Substitutions in a minibinder directed at Redoxin

The target was Redoxin, with the sequence: MSSLFRRNATKASRTPQTSKAPQTPTAPQDRHVTLIRKPGCHLCDDAQAVIEKVCGDLGVPWEKKDITQDPQLHDQYWEQIPVVLVDGEQHTFWRVNEERLRKALTE

The starting binder had the sequence: SPVYRELDRNIRQARMLIREMQKYRGVDPPTREAIEHSREALEMMQATKAAGASDQRVDDLLDQVAELMQEVIARYESIIRRWRRRKGLPPNQ

The two are predicted to dock like this:
């Protein structure tokens, strides 16, 4: 089993652009997190719990948007849900890592 | 494309792993959780393939699948190793 799902480490060299989030280094209340989700999605519930914890700890405002109430959001995001935007730019999709989100909001 | 060949391989591996884990779903609750996480990965890979996503989106998904499934496999193997000890069987080698 240990050989399953292994990936090539050379992808790490594809990380070029750091920090072109122009909102670094701003006060936490000037940052913003958006969760793009749908109802009845337990992965979305998990993502929301991470966002609530991290944003609560850091004092970062956040909001959620329901793709079932916005056809444009649905067409753009439905296959990636949940999607997390940090300052309007996509930070991650599907599963949300607490440590990576915290780092994105403090660096 | 090479990343779609990898996607297809990961889909097959997830289906195989789910089938193997279902043999032990009654061992304890973490086995059921491992199955559920594996199903979520399978569904996401299948949906991404059906959508015809770009190679970059597929590549990004496969990074997350690898991270999740390595954790799932490690936990599942620990559960089976503990169960084998209780039964007096040799370690899984």

All structures and outcomes reflect a computational view of the interface, and none was measured in a laboratory.

The mutant p.Glu40Asn/p.Glu43Arg, in binder helix 2, was predicted to bind far better than the starting design and became the reference. Glu40 had lain against target His42 and Leu43 and paired with Arg95, whereas Asn40 met target Glu79. Position 43, previously without a stable partner, now reached target Trp78 and Glu79. Elsewhere, binder Glu33 gained hydrogen bonds to target His42, while binder Ala51 and Arg57 lost contact with Glu79. Replacing two acids near a target glutamate plausibly improved the charge match, although neither substitution was tested alone.

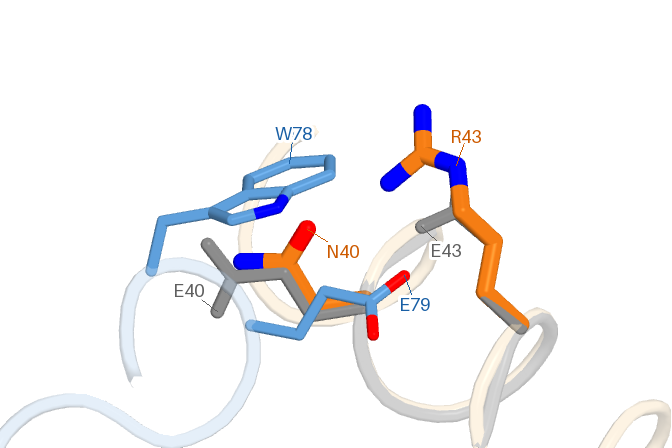
Substitutions p.Glu40Asn/p.Glu43Arg, with the old binder laid onto the new pose, old side chains in gray, new ones in orange, and target Trp78 and Glu79 in blue. Only one of the repeated predictions is pictured each time, with dashes for its possible hydrogen bonds; some don't hold up in repeat predictions, and the text doesn't count them.

In helix 1, p.Asn10Phe was predicted to be tolerated, without benefit, and was not kept. Asn10 had touched target Phe5, and the aromatic ring extended this contact to Arg6 and Arg7. A broader footprint was evidently not enough by itself.

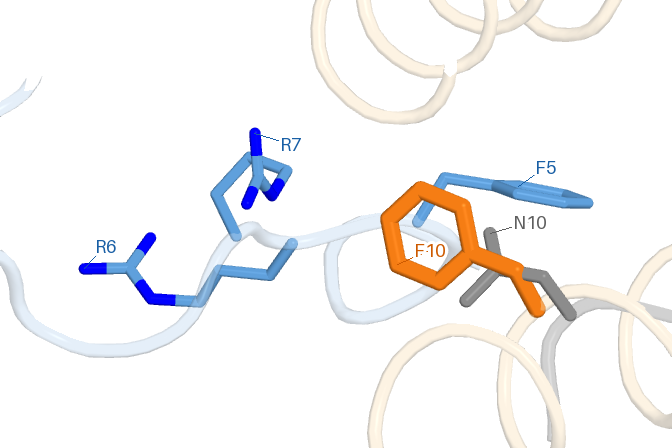
Substitution p.Asn10Phe beside target Phe5, Arg6 and Arg7.

The helix 2 substitution p.Ala47Arg was expected to enhance affinity and was carried into the reference. Alanine had made no lasting contact, whereas the long, positive arginine formed a salt bridge with target Glu79. This single change supported the inference that positive charge suits this part of the helix.

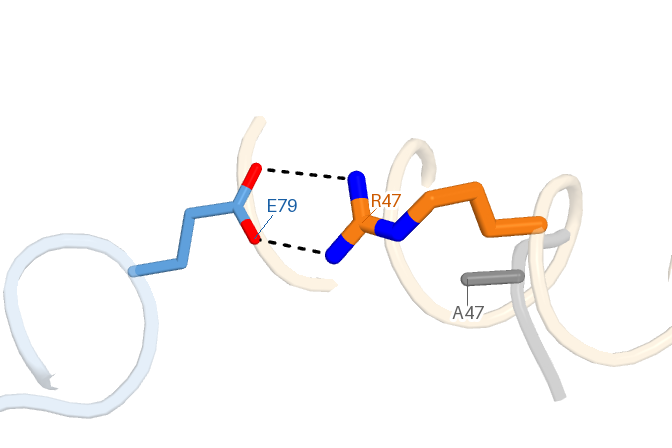
Substitution p.Ala47Arg with target Glu79.

In helix 3, p.Gln64Arg/p.Leu68Phe was predicted to bind far worse and was rejected. Arg64 stayed against target Phe93 and Trp94, but lost the glutamine's hydrogen bonds to Thr92 and the Phe93 backbone and approached the like charge of target Arg100. Phe68 retained leucine's contact with Trp94 and added target Leu43. Either altered polar interactions or ring bulk could have been responsible.

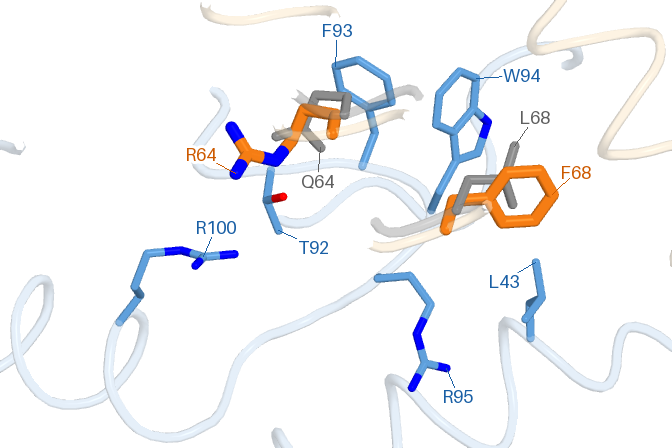
Substitutions p.Gln64Arg/p.Leu68Phe among target Leu43, Thr92, Phe93, Trp94, Arg95 and Arg100.

The mutant p.Gln13Gly/p.Leu62Tyr, spanning helices 1 and 3, was predicted to be severely damaging and was discarded. Gln13 had rested on target Leu4 and Phe5 and hydrogen-bonded to the Phe5 backbone, while Leu62 had lain against target Arg7. The mutant could not be placed reliably, so its contacts were unknown. Glycine may have removed an anchor and loosened the helix, or tyrosine may have fitted poorly.

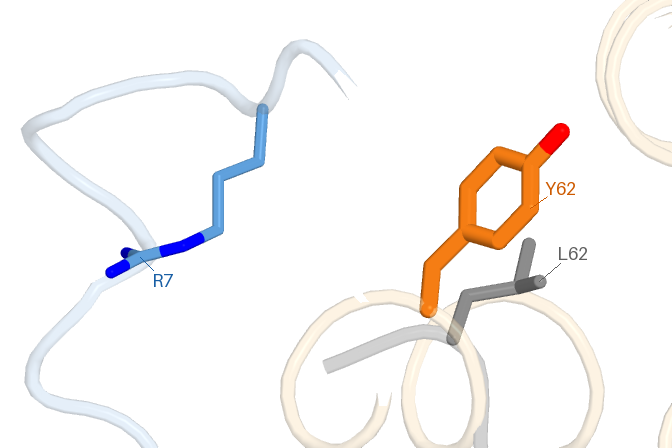
Substitution p.Leu62Tyr with target Arg7.

A large reduction in affinity was expected for p.Leu61Ile/p.Asp63Glu in helix 3, so the reference stood. Leu61 had grazed target Phe93 and Trp94, and Ile61 grazed only Phe93. Glu63 preserved the salt bridge to target Arg7, but binder Gln64 lost its hydrogen bond to the Phe93 backbone. These modest differences did not fully explain so large an effect.

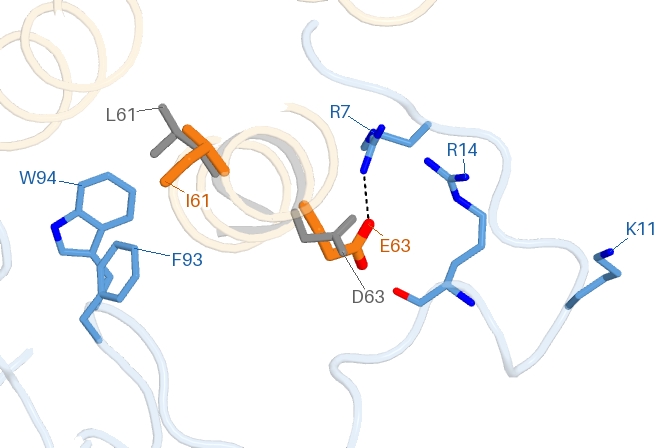
Substitutions p.Leu61Ile/p.Asp63Glu with target Arg7, Lys11, Arg14, Phe93 and Trp94.

With p.Asn40Ser/p.Arg57Ala, in helices 2 and 3, the design was predicted to bind far worse, and neither change was kept. Serine still touched target Glu79, and position 57 had no persistent partner before or after. Binder Tyr76 lost contact with target Met1, but the contacts offered no clear cause.

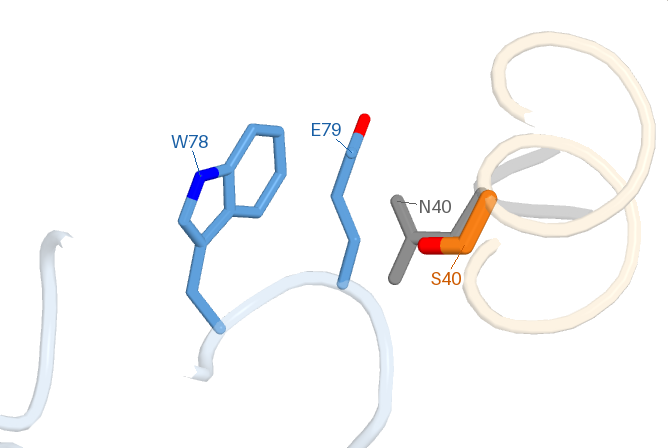
Substitution p.Asn40Ser near target Trp78 and Glu79.

The pair p.Ala41Tyr/p.Gln70Asp, also in helices 2 and 3, was expected to reduce affinity sharply and was dropped. Ala41 had sat against target Trp94, while Gln70 had only brushed target Arg6. No dependable arrangement of the complex emerged. Tyrosine may have been too large for the space beside Trp94, though aspartate, a poor helix former, could also have contributed.

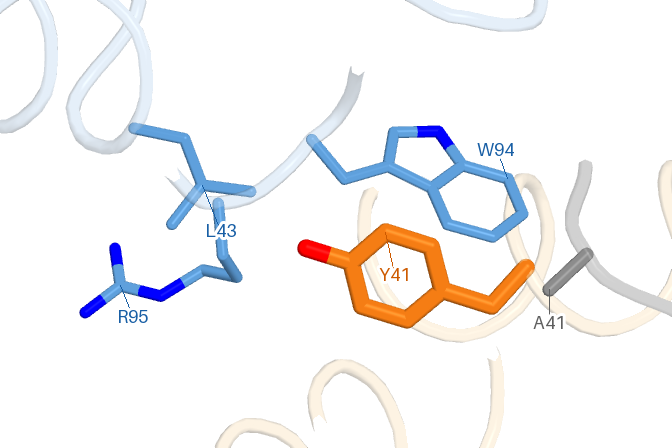
Substitution p.Ala41Tyr, laid onto the earlier design's pose, with target Leu43, Trp94 and Arg95.

The helix 3 mutant p.Gln64Arg/p.Glu71Ala was predicted to be advantageous and became the reference. Arg64 again gave up glutamine's hydrogen bonds and lay against target Phe93 and Trp94, near Arg100. Glu71 had formed a salt bridge with target Arg95 but also sat close to target Asp46; alanine still touched Arg95 and carried no charge. Relief of repulsion from Asp46 may have helped, although the substitutions were not separated. The result also cast suspicion on Phe68 in the earlier Arg64 mutant.

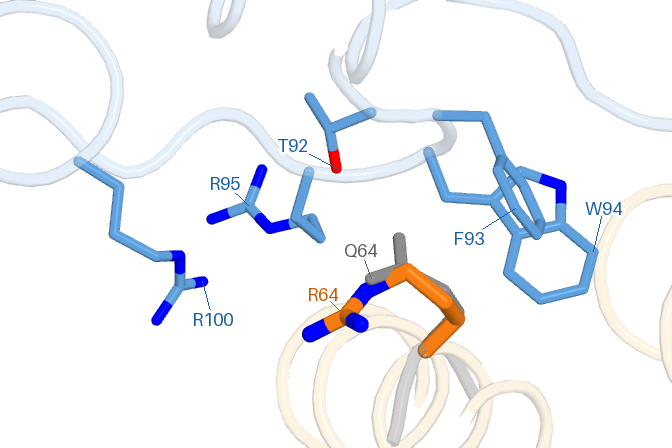
Substitution p.Gln64Arg with target Thr92, Phe93, Trp94, Arg95 and Arg100.

Further along helix 3, p.Arg75Pro was predicted to bind about as well as the reference, which was retained. Proline abandoned arginine's hydrogen bond and contact with target His42. Meanwhile, binder Ile80 gained target Leu4 and binder Ile73 lost target Phe5. The link from position 75 to His42 thus appeared dispensable.

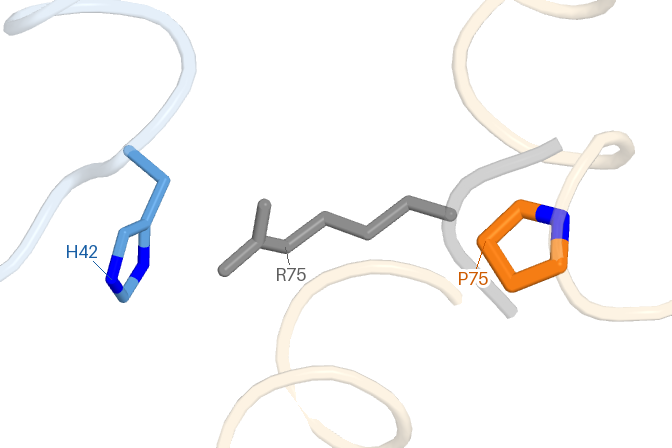
Substitution p.Arg75Pro with target His42.

In the same helix, p.Leu61Ile/p.Leu68Trp was expected to reduce affinity and was not adopted. Trp68 spread beyond leucine's partner, target Trp94, onto Leu43, Pro82 and Arg95, yet binder positions 61 and 41 both lost contact with Trp94. The added surface may not have compensated for a poorer fit around that ring.

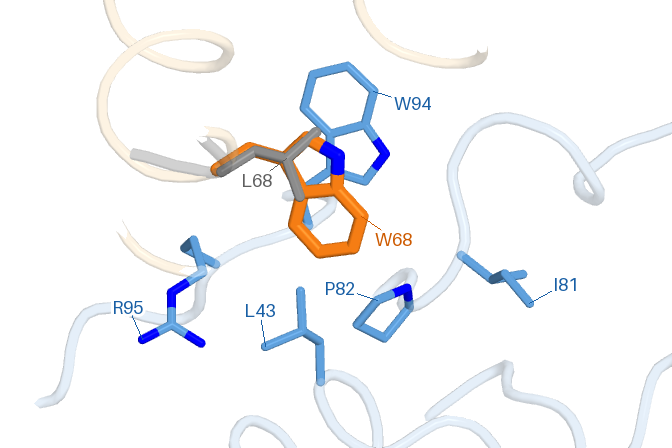
Substitution p.Leu68Trp among target Leu43, Ile81, Pro82, Trp94 and Arg95.

The mutant p.Asn40Leu/p.Leu62Gln, in helices 2 and 3, was predicted to bind worse and was set aside. Leu40 added target Trp78 to the existing Glu79 contact, and Gln62 remained against target Arg7. Binder Ala41 again parted from target Trp94, which may have outweighed the added contact.

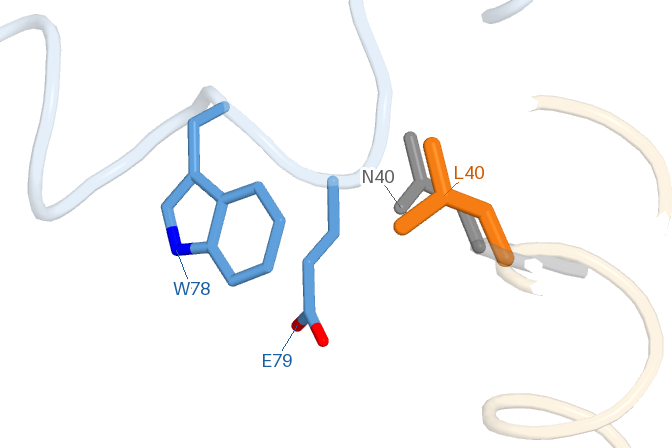
Substitution p.Asn40Leu beside target Trp78 and Glu79.

In helix 3, p.Arg64Leu/p.Leu68Phe was predicted to be strongly damaging and was rejected. Leu64 kept contact with target Phe93 and Trp94 while removing the positive charge near Arg100. Phe68 again reached target Leu43 as well as Trp94, and binder Ala41 lost Trp94. Any relief of repulsion was apparently insufficient.

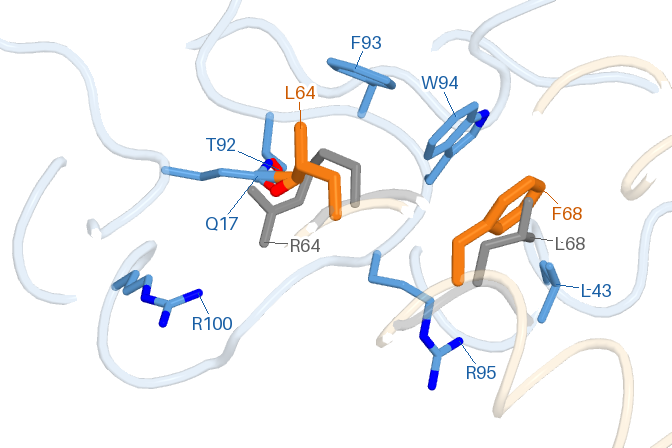
Substitutions p.Arg64Leu/p.Leu68Phe with target residues including Leu43, Phe93, Trp94 and Arg100.

The combination p.Leu68Phe/p.Gly88Arg was predicted to bind far worse, leaving the reference unchanged. Loop position 88 had no stable target contact with either residue, while Phe68 in helix 3 once more added target Leu43 to Trp94. Although never tested alone, Phe68 was common to three large predicted losses, suggesting that this site accommodated leucine better than a rigid ring.

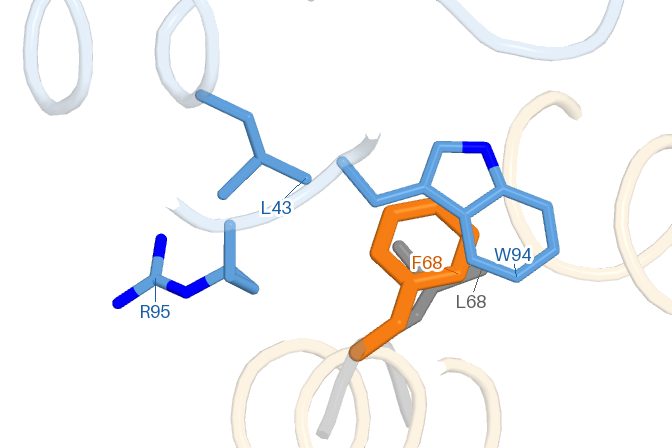
Substitution p.Leu68Phe with target Leu43, Trp94 and Arg95.

The helix 3 pair p.Leu62Gln/p.Arg75His was predicted to be tolerated but no better, and was not carried forward. Gln62 maintained contact with target Arg7. His75 let go of target His42, which binder Pro30 now touched, and binder Asp63 and Arg64 gained polar links to target Lys11 and Thr92, respectively. Tolerance of Gln62 here pointed toward Leu40 as the liability in their earlier pairing.

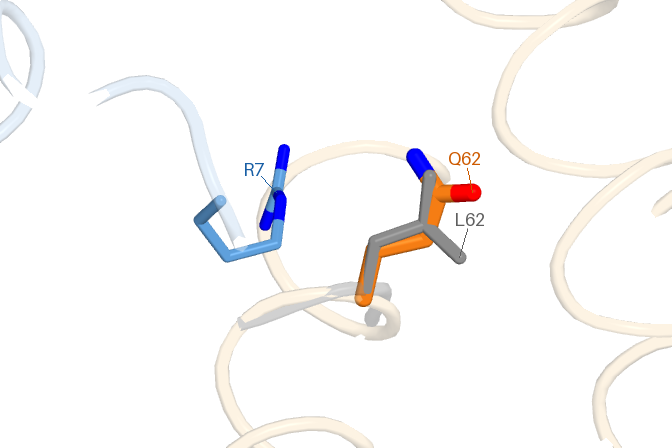
Substitution p.Leu62Gln beside target Arg7.

In helix 2, p.Met44Trp was expected to reduce affinity, so methionine stayed. Met44 had contacted target Gln80, Phe93 and Trp94, whereas tryptophan met Glu79 and Gln80 and left both aromatic residues. The flexible methionine probably reached a surface that the bulky ring could not.

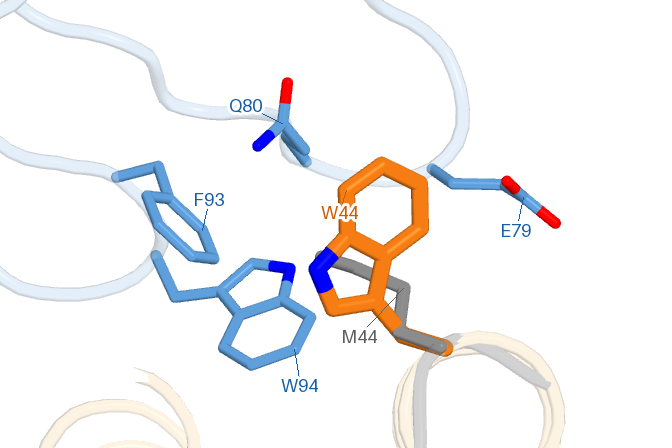
Substitution p.Met44Trp with target Glu79, Gln80, Phe93 and Trp94.

For p.Glu33Leu/p.Asp59Met, in helices 2 and 3, far worse binding was predicted, and the reference was kept. Glu33 had touched target Cys41 and hydrogen-bonded to the side chain and backbone of His42; leucine merely skimmed Gly40 and His42. Asp59 had formed salt bridges with target Arg7 and Arg14 and a backbone hydrogen bond to Arg7; methionine only rested against Arg14. Two polar anchors were lost together, so their shares of the effect were unresolved.

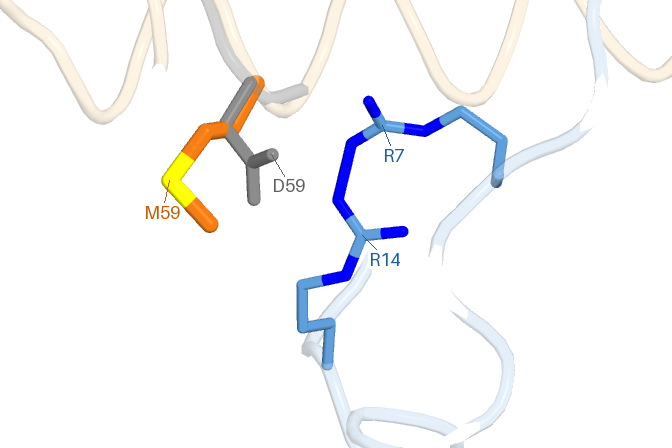
Substitution p.Asp59Met with target Arg7 and Arg14.

The helix 2 mutant p.His37Lys/p.Arg47Lys was predicted to bind worse and was not adopted. Lys37 kept histidine's contact with target Leu43 and added a hydrogen bond to the target Ile81 backbone, while Lys47 preserved the salt bridge to target Glu79. The contacts did not explain the decline.

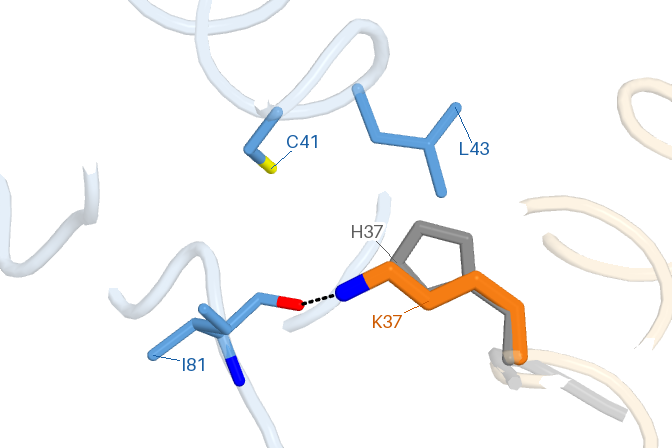
Substitution p.His37Lys near target Cys41, Leu43 and Ile81.

The best design overall carried p.Glu40Asn/p.Glu43Arg/p.Ala47Arg/p.Gln64Arg/p.Glu71Ala. It was predicted to bind far better than the start, with a confidently modelled interface, and had the sequence: SPVYRELDRNIRQARMLIREMQKYRGVDPPTREAIEHSRNALRMMQRTKAAGASDQRVDDLLDRVAELMQAVIARYESIIRRWRRRKGLPPNQ

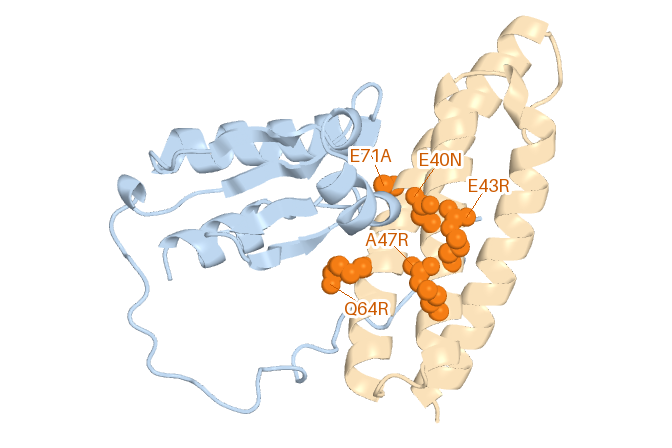
The final complex, with the target in pale blue, the binder in pale orange and side chains differing from the start as orange spheres.

The predictions favored small or flexible nonpolar side chains around target Trp94, supplied by binder Ala41, Met44, Leu61, Val65 and Leu68. Target Phe5 formed another center, surrounded by binder Asn10, Gln13, Ala14, Val65, Met69 and Ile73. Around these sites, the preferred design largely complemented the target's polar groups: binder Arg43 and Arg47, with neutral Asn40, faced Glu79; binder Asp59 and Asp63 paired with Arg7 and Arg14; and binder Glu33 hydrogen-bonded to His42. Binder Arg64 and Ala71 were favored as a pair, while positions 10 and 75 tolerated the changes tried.

The predictions argued against aromatic residues at binder positions 44 and 68. With less certainty, because the substitutions came in pairs, they also disfavored bulk at 41, isoleucine at 61, glycine at 13, serine or leucine at 40, and loss of the acids at 33 and 59. Matching charge while preserving the fit around target Trp94 was expected to serve affinity better than enlarging nonpolar side chains.